Client: Which surface of the target does this nanobody cover? The target is a ribosomal protein eL8/eL30/eS12/Gadd45 domain-containing protein from Lactobacillaceae.

Target: MTPEQQLLNLLGLAQRAGQLVTGEPMVLAAIKAGNIRFLWVANDMGASSKKKLTDKASFYHVPVSTAFNVAELSQATGRQRSALGVSNAGFAKKMQTLLDKMK

Starting nanobody: DVQLVESGGGLVQAGGSLRLSCAASGFTVYDSTMYWGRQAPGKGREWVSGIFNGSDEFAYASSVKGRFTISRDNAKNTLYLQMNNLKPEDTALYYCAKARLILRLGIHRLEMDYWGQGTQVTVSS

A model of the two together, with the target as the first chain:
């Protein structure tokens, strides 16, 4: 199983475990509150929203990945999603480890 | 050329106040995300406070929240850190930094560009 497929499977698990925050207003609020450990932003998201989320998360020291598009994030979580805030440190750490393997 | 010149440090007793300045050249402070960081003897650099580009949105490390205030003066292209109720654990070399967003191994991260020598703050008990 490729690191990419392992990441998408992990996103599905995080969704079922209730460890994803979705929706731009909710994600921004959770970032500011310190409740987000890692942020996924779809690489084909609208440019202004993508920039806003990426810049704001990074300002609050939340790492951001743009490795997947809306279709991939939506399929992995079973819902139409363009941004996913990971609230659980264990999931976030595993996701970052798998991203490092995607060289 | 980007330059950052920190000043305003010194020796102060616990409970005292100092205002640090960071004079910038080669870029516009208002248009940049800016940070203050510090490094205590024998320790790594610690983020202290930030101001988001083009805005009045601020963030503070929990250890300084309520005691320190970040601000800027756009006419002077200068960043400030007002430090009140200083404690011995605030003793450090203080730096300002211009933030730069990088993409590395598929992850966007903030890196801090430290261009100055820093200004020493020493808080005695």
């Amino acid at each position: 199983m490729t690191p990419e497929q392992q990441l998408l499977n992990l996103l599905g698990l995080a969704q079922r475990a209730g460890q994803l925050v979705t929706g731009e207003p909710m994600v921004l609020a959770a970032i500011k509150a310190g409740n987000i450990r890692f942020l996924w932003v779809a690489n084909d998201m609208g440019a202004s929203s993508k920039k806003k989320l990426t810049d704001k998360a990074s300002f609050y020291h939340v790492p951001v990945s743009t490795a997947f598009n809306v279709a991939e994030l939506s399929q992995a979580t079973g819902r139409q999603r363009s941004a996913l805030g990971v609230s659980n440190a264990g999931f976030a750490k595993k996701m970052q480890t798998l991203l490092d393997k995607m060289k | 050329d980007v330059q950052l010149v920190e000043s305003g440090g010194g020796l102060v007793q616990a409970g005292g106040s100092l205002r640090l300045s960071c004079a910038a050249s080669g870029f516009t402070v208002y248009d940049s995300t800016m940070y203050w960081g510090r490094q205590a003897p024998g320790k790594g650099r610690e983020w202290v406070s930030g101001i988001f580009n083009g805005s009045d949105e601020f963030a503070y490390a929990s250890s300084v929240k309520g005691r320190f205030t970040i601000s800027r003066d756009n006419a002077k292209n200068t960043l400030y850190l007002q430090m009140n109720n200083l404690k011995p654990e605030d003793t450090a070399l203080y730096y300002c930094a211009k933030a730069r967003l990088i993409l590395r191994l598929g992850i966007h991260r903030l890196e801090m560009d430290y261009w100055g020598q820093g200004t020493q703050v020493t808080v005695s008990s």

Consultant: It covers the target helix bearing D55, K56, F59 and Y60, the following loop from H61 to T66, and a patch formed by F38, Q96 and L99. Numbering runs sequentially along each chain, without an antibody scheme. The structures and binding changes all come from computation, not laboratory measurement.

Client: What does F52N in the binder's CDR2 do?

Consultant: It is predicted to impair binding. F52 rests against the target's D55, K56 and F59. Losing that ring may remove support, but the mutant cannot be placed reliably, so its contacts are unknown. The start remains the running best.

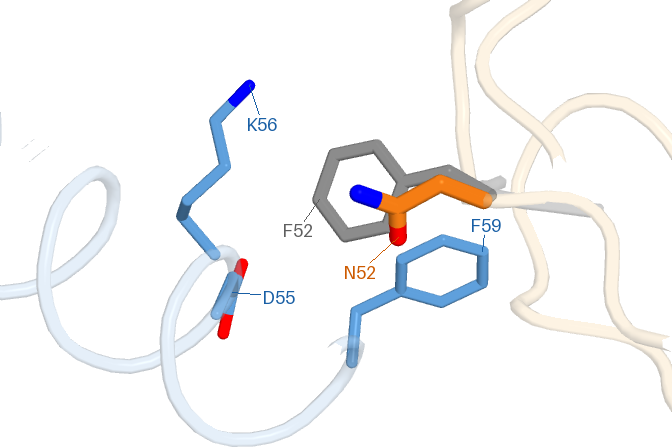
F52N near target D55, K56 and F59, with the old side chain gray, the new one orange and target residues blue. Here and below, any dashes link polar atoms that lie close in one sampled model; the text counts only contacts that most of the models share.

Client: And H108I, in CDR3?

Consultant: Predicted binding is improved, making this the running best. Isoleucine gives up a hydrogen bond to target T66 but keeps the packing against T54 and V64 and the backbone pairing with V64. A branched, nonpolar side chain probably suits their methyl groups better.

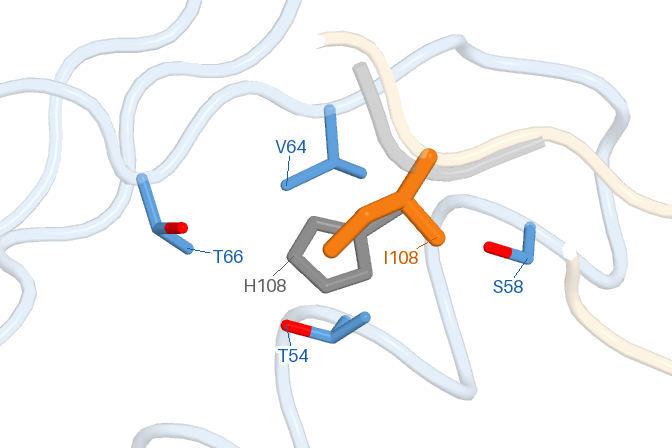
H108I with target T54, S58, V64 and T66.

Client: What about N53R, in CDR2?

Consultant: It is expected to enhance affinity and is carried forward. Asparagine has no stable partner, whereas arginine forms a salt bridge with target D55. That attraction apparently outweighs repulsion from the target's nearby K51.

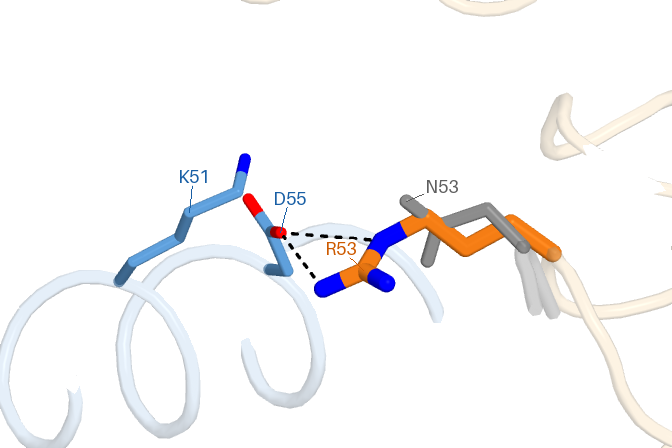
N53R with target K51 and D55.

Client: How does F58T fare?

Consultant: Predicted binding is essentially unchanged, so it is not kept. This CDR2 position only grazes target F59, and with threonine also Y60, so there seems little packing to lose.

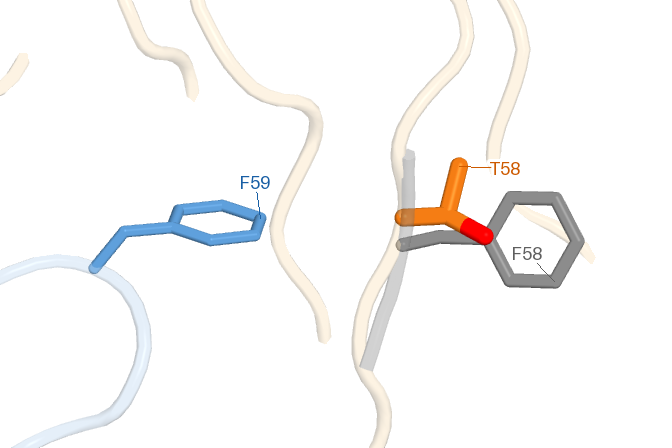
F58T beside target F59.

Client: And Y35F+G50S, spanning CDR1 and CDR2?

Consultant: The calculation strongly disfavors the pair. Without its hydroxyl, residue 35 loses both its hydrogen bond to the target's F59 backbone and its packing there. S50 gains contact with F59, while binder L105 loses target D100. The missing hydrogen bond is a plausible cause, but neither mutation is isolated.

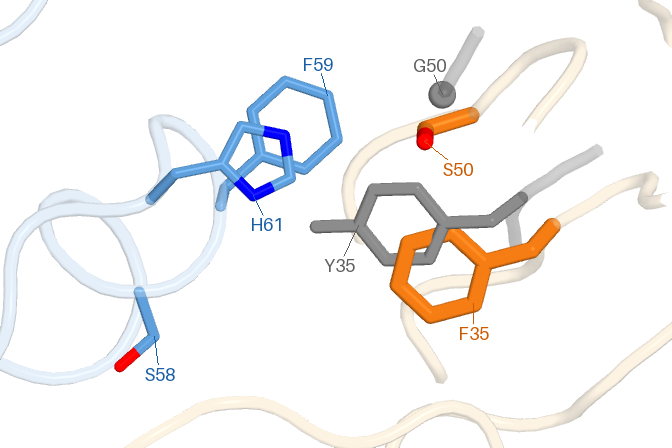
Y35F+G50S with target S58, F59 and H61.

Client: What happens with G106N+I107L in CDR3?

Consultant: Predicted binding is reduced. N106 retains the backbone hydrogen bond to target S65 and adds contact with A67. However, I107 touches target F38, P63, Q96 and L99, and leucine keeps only F38. The binder's L105 and R109 also lose D100 and Q96, respectively. Leucine's different branching may fit poorly, though either mutation could be responsible.

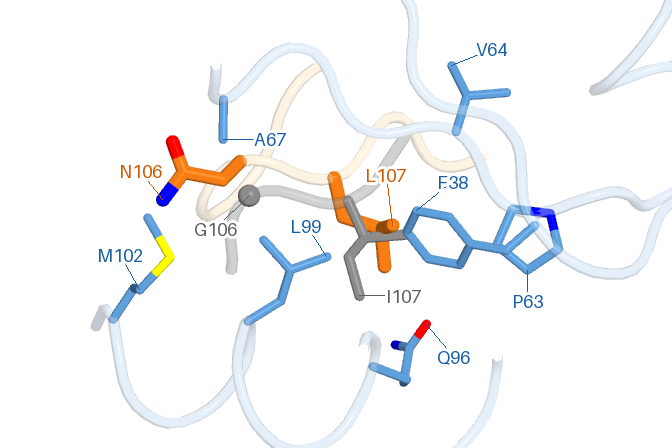
G106N+I107L with target F38, P63, V64, A67, Q96, L99 and M102.

Client: And T33F, in CDR1?

Consultant: Predicted binding is greatly improved, giving a new running best. Threonine meets only target F59, while phenylalanine also reaches D55. Covering more of the helix seems to outweigh the packing lost between binder Y35 and target F59, and between binder L105 and target D100.

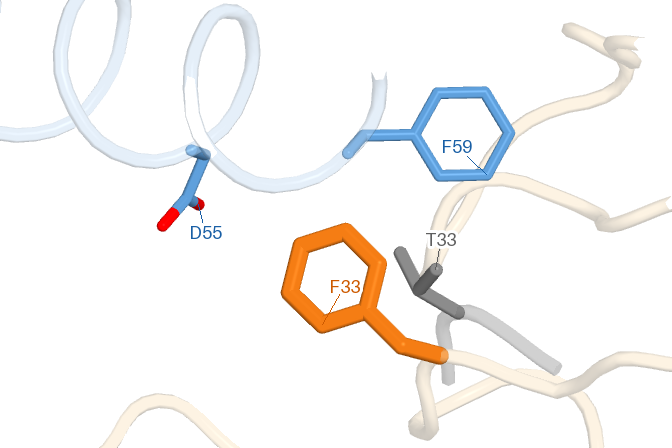
T33F with target D55 and F59.

Client: What does I107L+R109Y do?

Consultant: It is expected to reduce affinity sharply. L107 touches target F38 and S65 but abandons P63, Q96 and L99. Tyrosine loses arginine's packing against P63 and hydrogen bond to Q96. Binder L101 gains target D55, apparently too little to offset the looser CDR3.

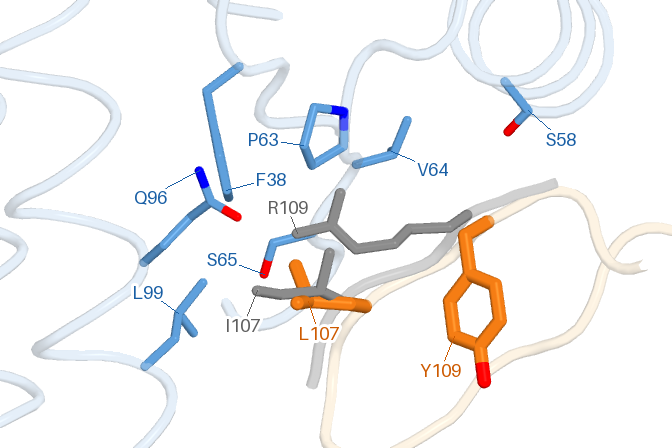
I107L+R109Y with target F38, S58, P63, V64, S65, Q96 and L99.

Client: How about G50V?

Consultant: The calculation shows no real preference, so glycine stays. Valine settles against target F59, as do binder Y35 and W47, and R53 gains a backbone hydrogen bond to target K51. Meanwhile, binder F33, W47 and F52 lose F59, H61 and K56, respectively. The trades may cancel out.

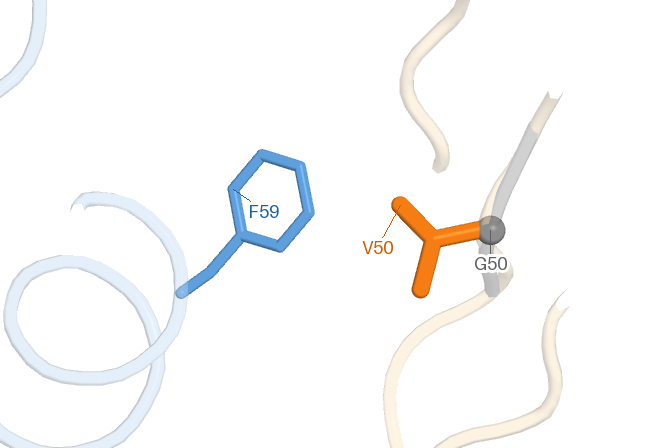
G50V beside target F59, with the old binder laid onto the new pose.

Client: And F33L?

Consultant: It is predicted to impair binding severely. Leucine keeps target F59 but, like threonine, misses D55, suggesting that the ring's reach matters. Binder E57 also loses its hold on target Y60, although G106 gains a backbone hydrogen bond to target S65.

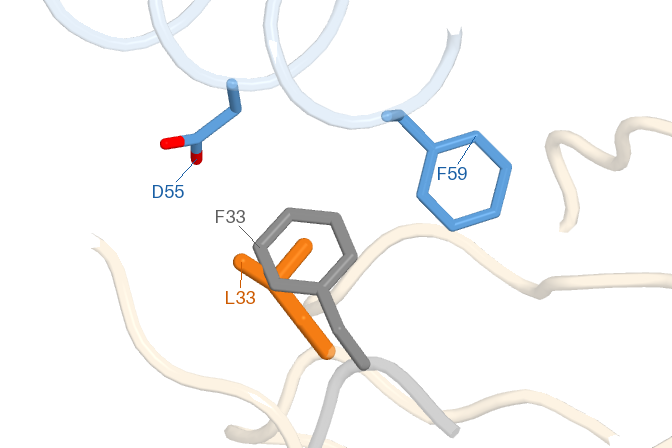
F33L with target D55 and F59.

Client: What about E57W, in CDR2?

Consultant: Predicted binding is greatly reduced. Glutamate lies against target K56 and Y60, forming a salt bridge and a hydrogen bond, respectively. Bulky, uncharged tryptophan makes neither and merely skims the surface. The binder shifts and its A59 loses Y60, so the carboxylate probably helps position it.

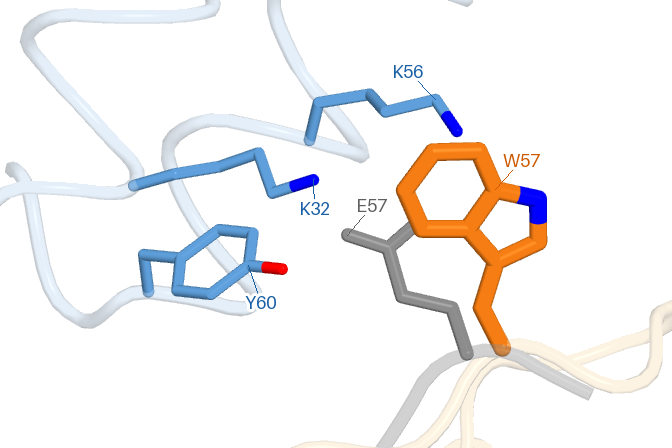
E57W with target K32, K56 and Y60.

Client: And I51W, in the same loop?

Consultant: Expected affinity is about the same, and isoleucine stays. Either side chain only brushes target F59. Binder E57 and A59 lose packing against K56 and Y60, respectively, at no evident cost.

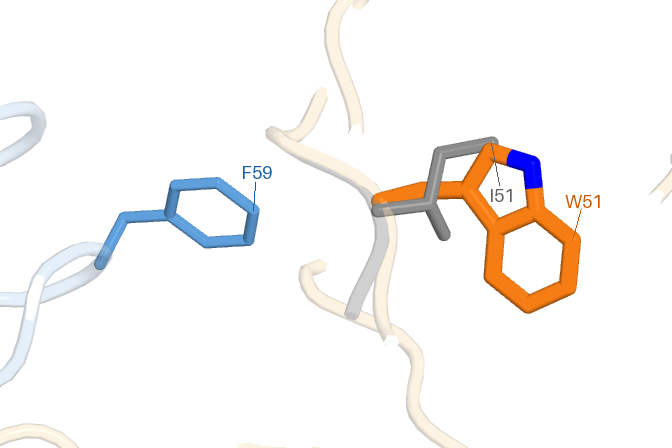
I51W beside target F59.

Client: What does F52N do on the current running best?

Consultant: Here it is predicted to improve binding, and it is kept. Asparagine retains target F59 but releases D55 and K56. Binder R53 now packs against D55 and E57 against F59, while W47 loses target H61. Perhaps F33 and R53, both absent earlier, now cover D55 and make the ring dispensable.

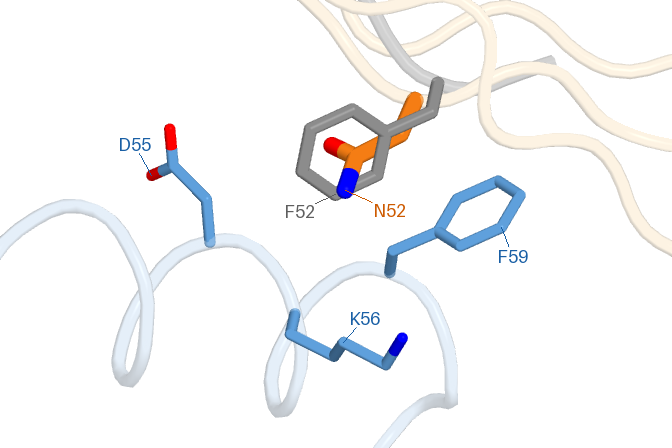
F52N with target D55, K56 and F59.

Client: How does G50M+R109N fare?

Consultant: The calculation disfavors it. Methionine adds packing against target F59, but N109 loses the hydrogen bond to target Q96 and scarcely reaches P63. Either bulk at 50 or the shorter side chain at 109 could be the cause.

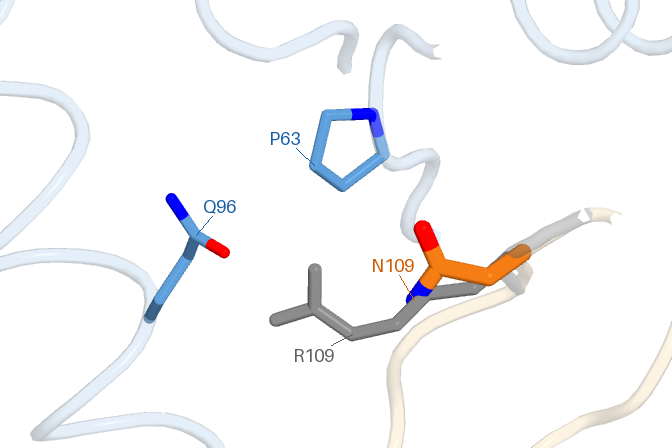
R109N with target P63 and Q96.

Client: And A59Y+G106R?

Consultant: This mutant is expected to reduce affinity. The tyrosine adds target K56 to alanine's contacts with F59 and Y60. Where glycine makes only glancing contact, R106 lies against target L99 and M102 and hydrogen-bonds to S65 and M102. Elsewhere, binder N52 trades F59 for D55, W47 gains F59, F33 loses it, and E57 loses packing against K56. These mixed changes offer no clear explanation.

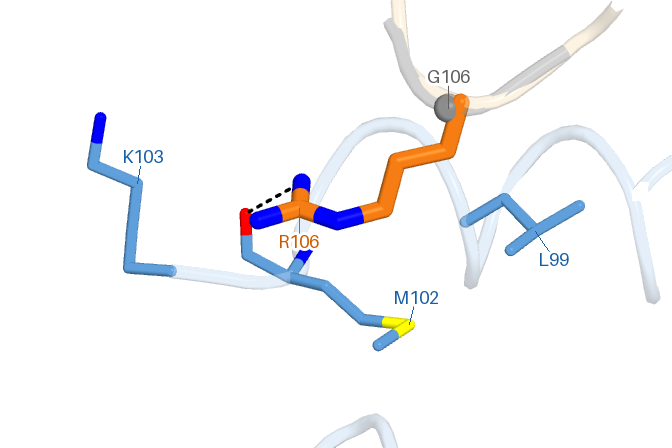
G106R with target L99, M102 and K103.

Client: What about L105M, in CDR3?

Consultant: Predicted binding holds steady, so leucine stays. Methionine, similarly nonpolar, keeps target D100 and loses K103, a contact that seems to matter little.

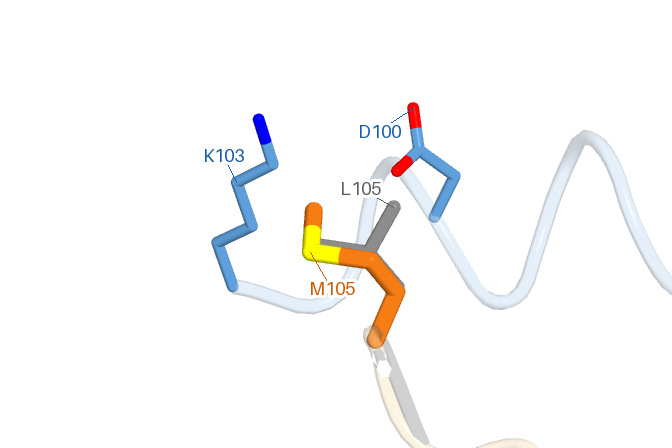
L105M with target D100 and K103.

Client: And R109Y alone?

Consultant: It leaves predicted binding about level and is not adopted. Tyrosine keeps target P63 without the hydrogen bond to Q96, so that bond looks dispensable. This points toward I107L as the problem in I107L+R109Y, although the background has since changed.

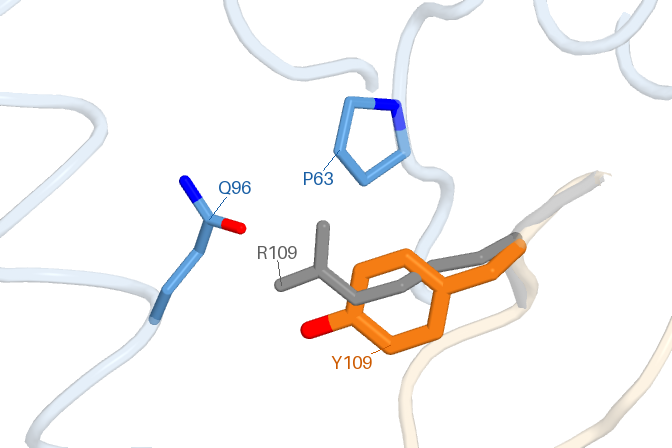
R109Y with target P63 and Q96.

Client: What does F58K+M112Y do?

Consultant: The calculation favors it, and both mutations are kept. Binder residue 58 stays on the fringe of target F59 and Y60. In CDR3, Y112 hydrogen-bonds to target H61, which methionine hardly reaches. Binder F33 and L101 gain target S58, while I107 loses P63. The new bond may explain the gain, but neither mutation appears alone.

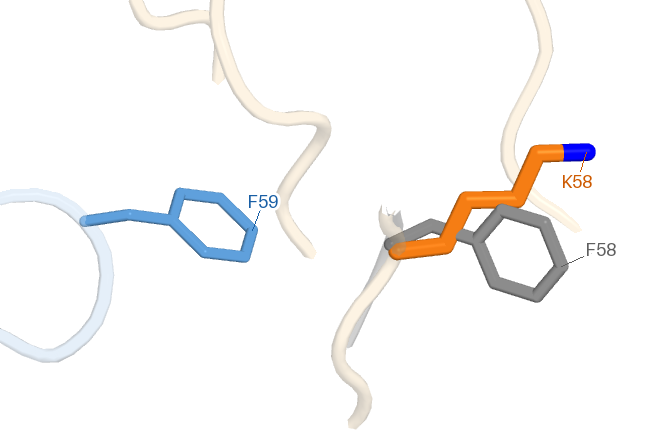
F58K beside target F59.

Client: Which design is best overall?

Consultant: The one carrying T33F+F52N+N53R+F58K+H108I+M112Y. Its predicted binding is far better than the start's, and its interface is modelled with confidence.

Its sequence: DVQLVESGGGLVQAGGSLRLSCAASGFTVYDSFMYWGRQAPGKGREWVSGINRGSDEKAYASSVKGRFTISRDNAKNTLYLQMNNLKPEDTALYYCAKARLILRLGIIRLEYDYWGQGTQVTVSS

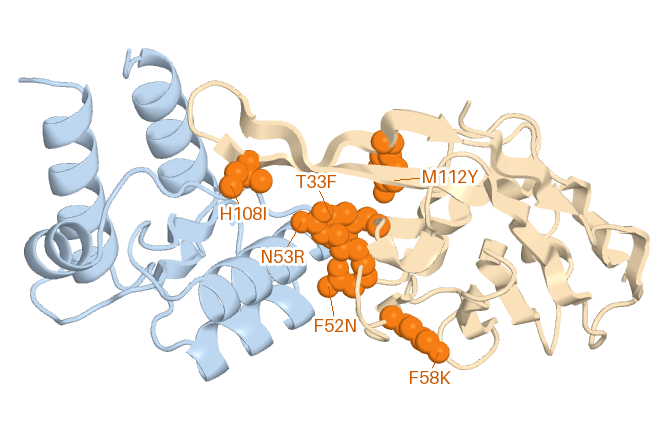
The whole final complex, with the target pale blue, the binder pale orange and side chains that differ from the start as orange spheres.

Client: So what does this target want from a binder?

Consultant: Along the target helix, the predictions favor an aromatic ring at binder position 33, spanning D55 and F59, and complementary charges: R53 for target D55, and E57 for target K56 with a hydrogen bond to Y60. With those present, asparagine is preferred to phenylalanine at 52. In CDR3, they favor nonpolar I108 against target T54 and V64.

Paired mutations give less certain support for binder Y35 bonding to the F59 backbone, I107 on the target's F38 and L99 patch, and Y112 reaching target H61. Binder positions 51, 58 and 105 tolerate the replacements tried.

The predictions argue against leucine at 33, tryptophan at 57 and, more tentatively, leucine at 107 or removing the hydroxyl at 35. They do not reliably reward extra bulk, and a mutation disfavored in one design can be favored once its neighbors change.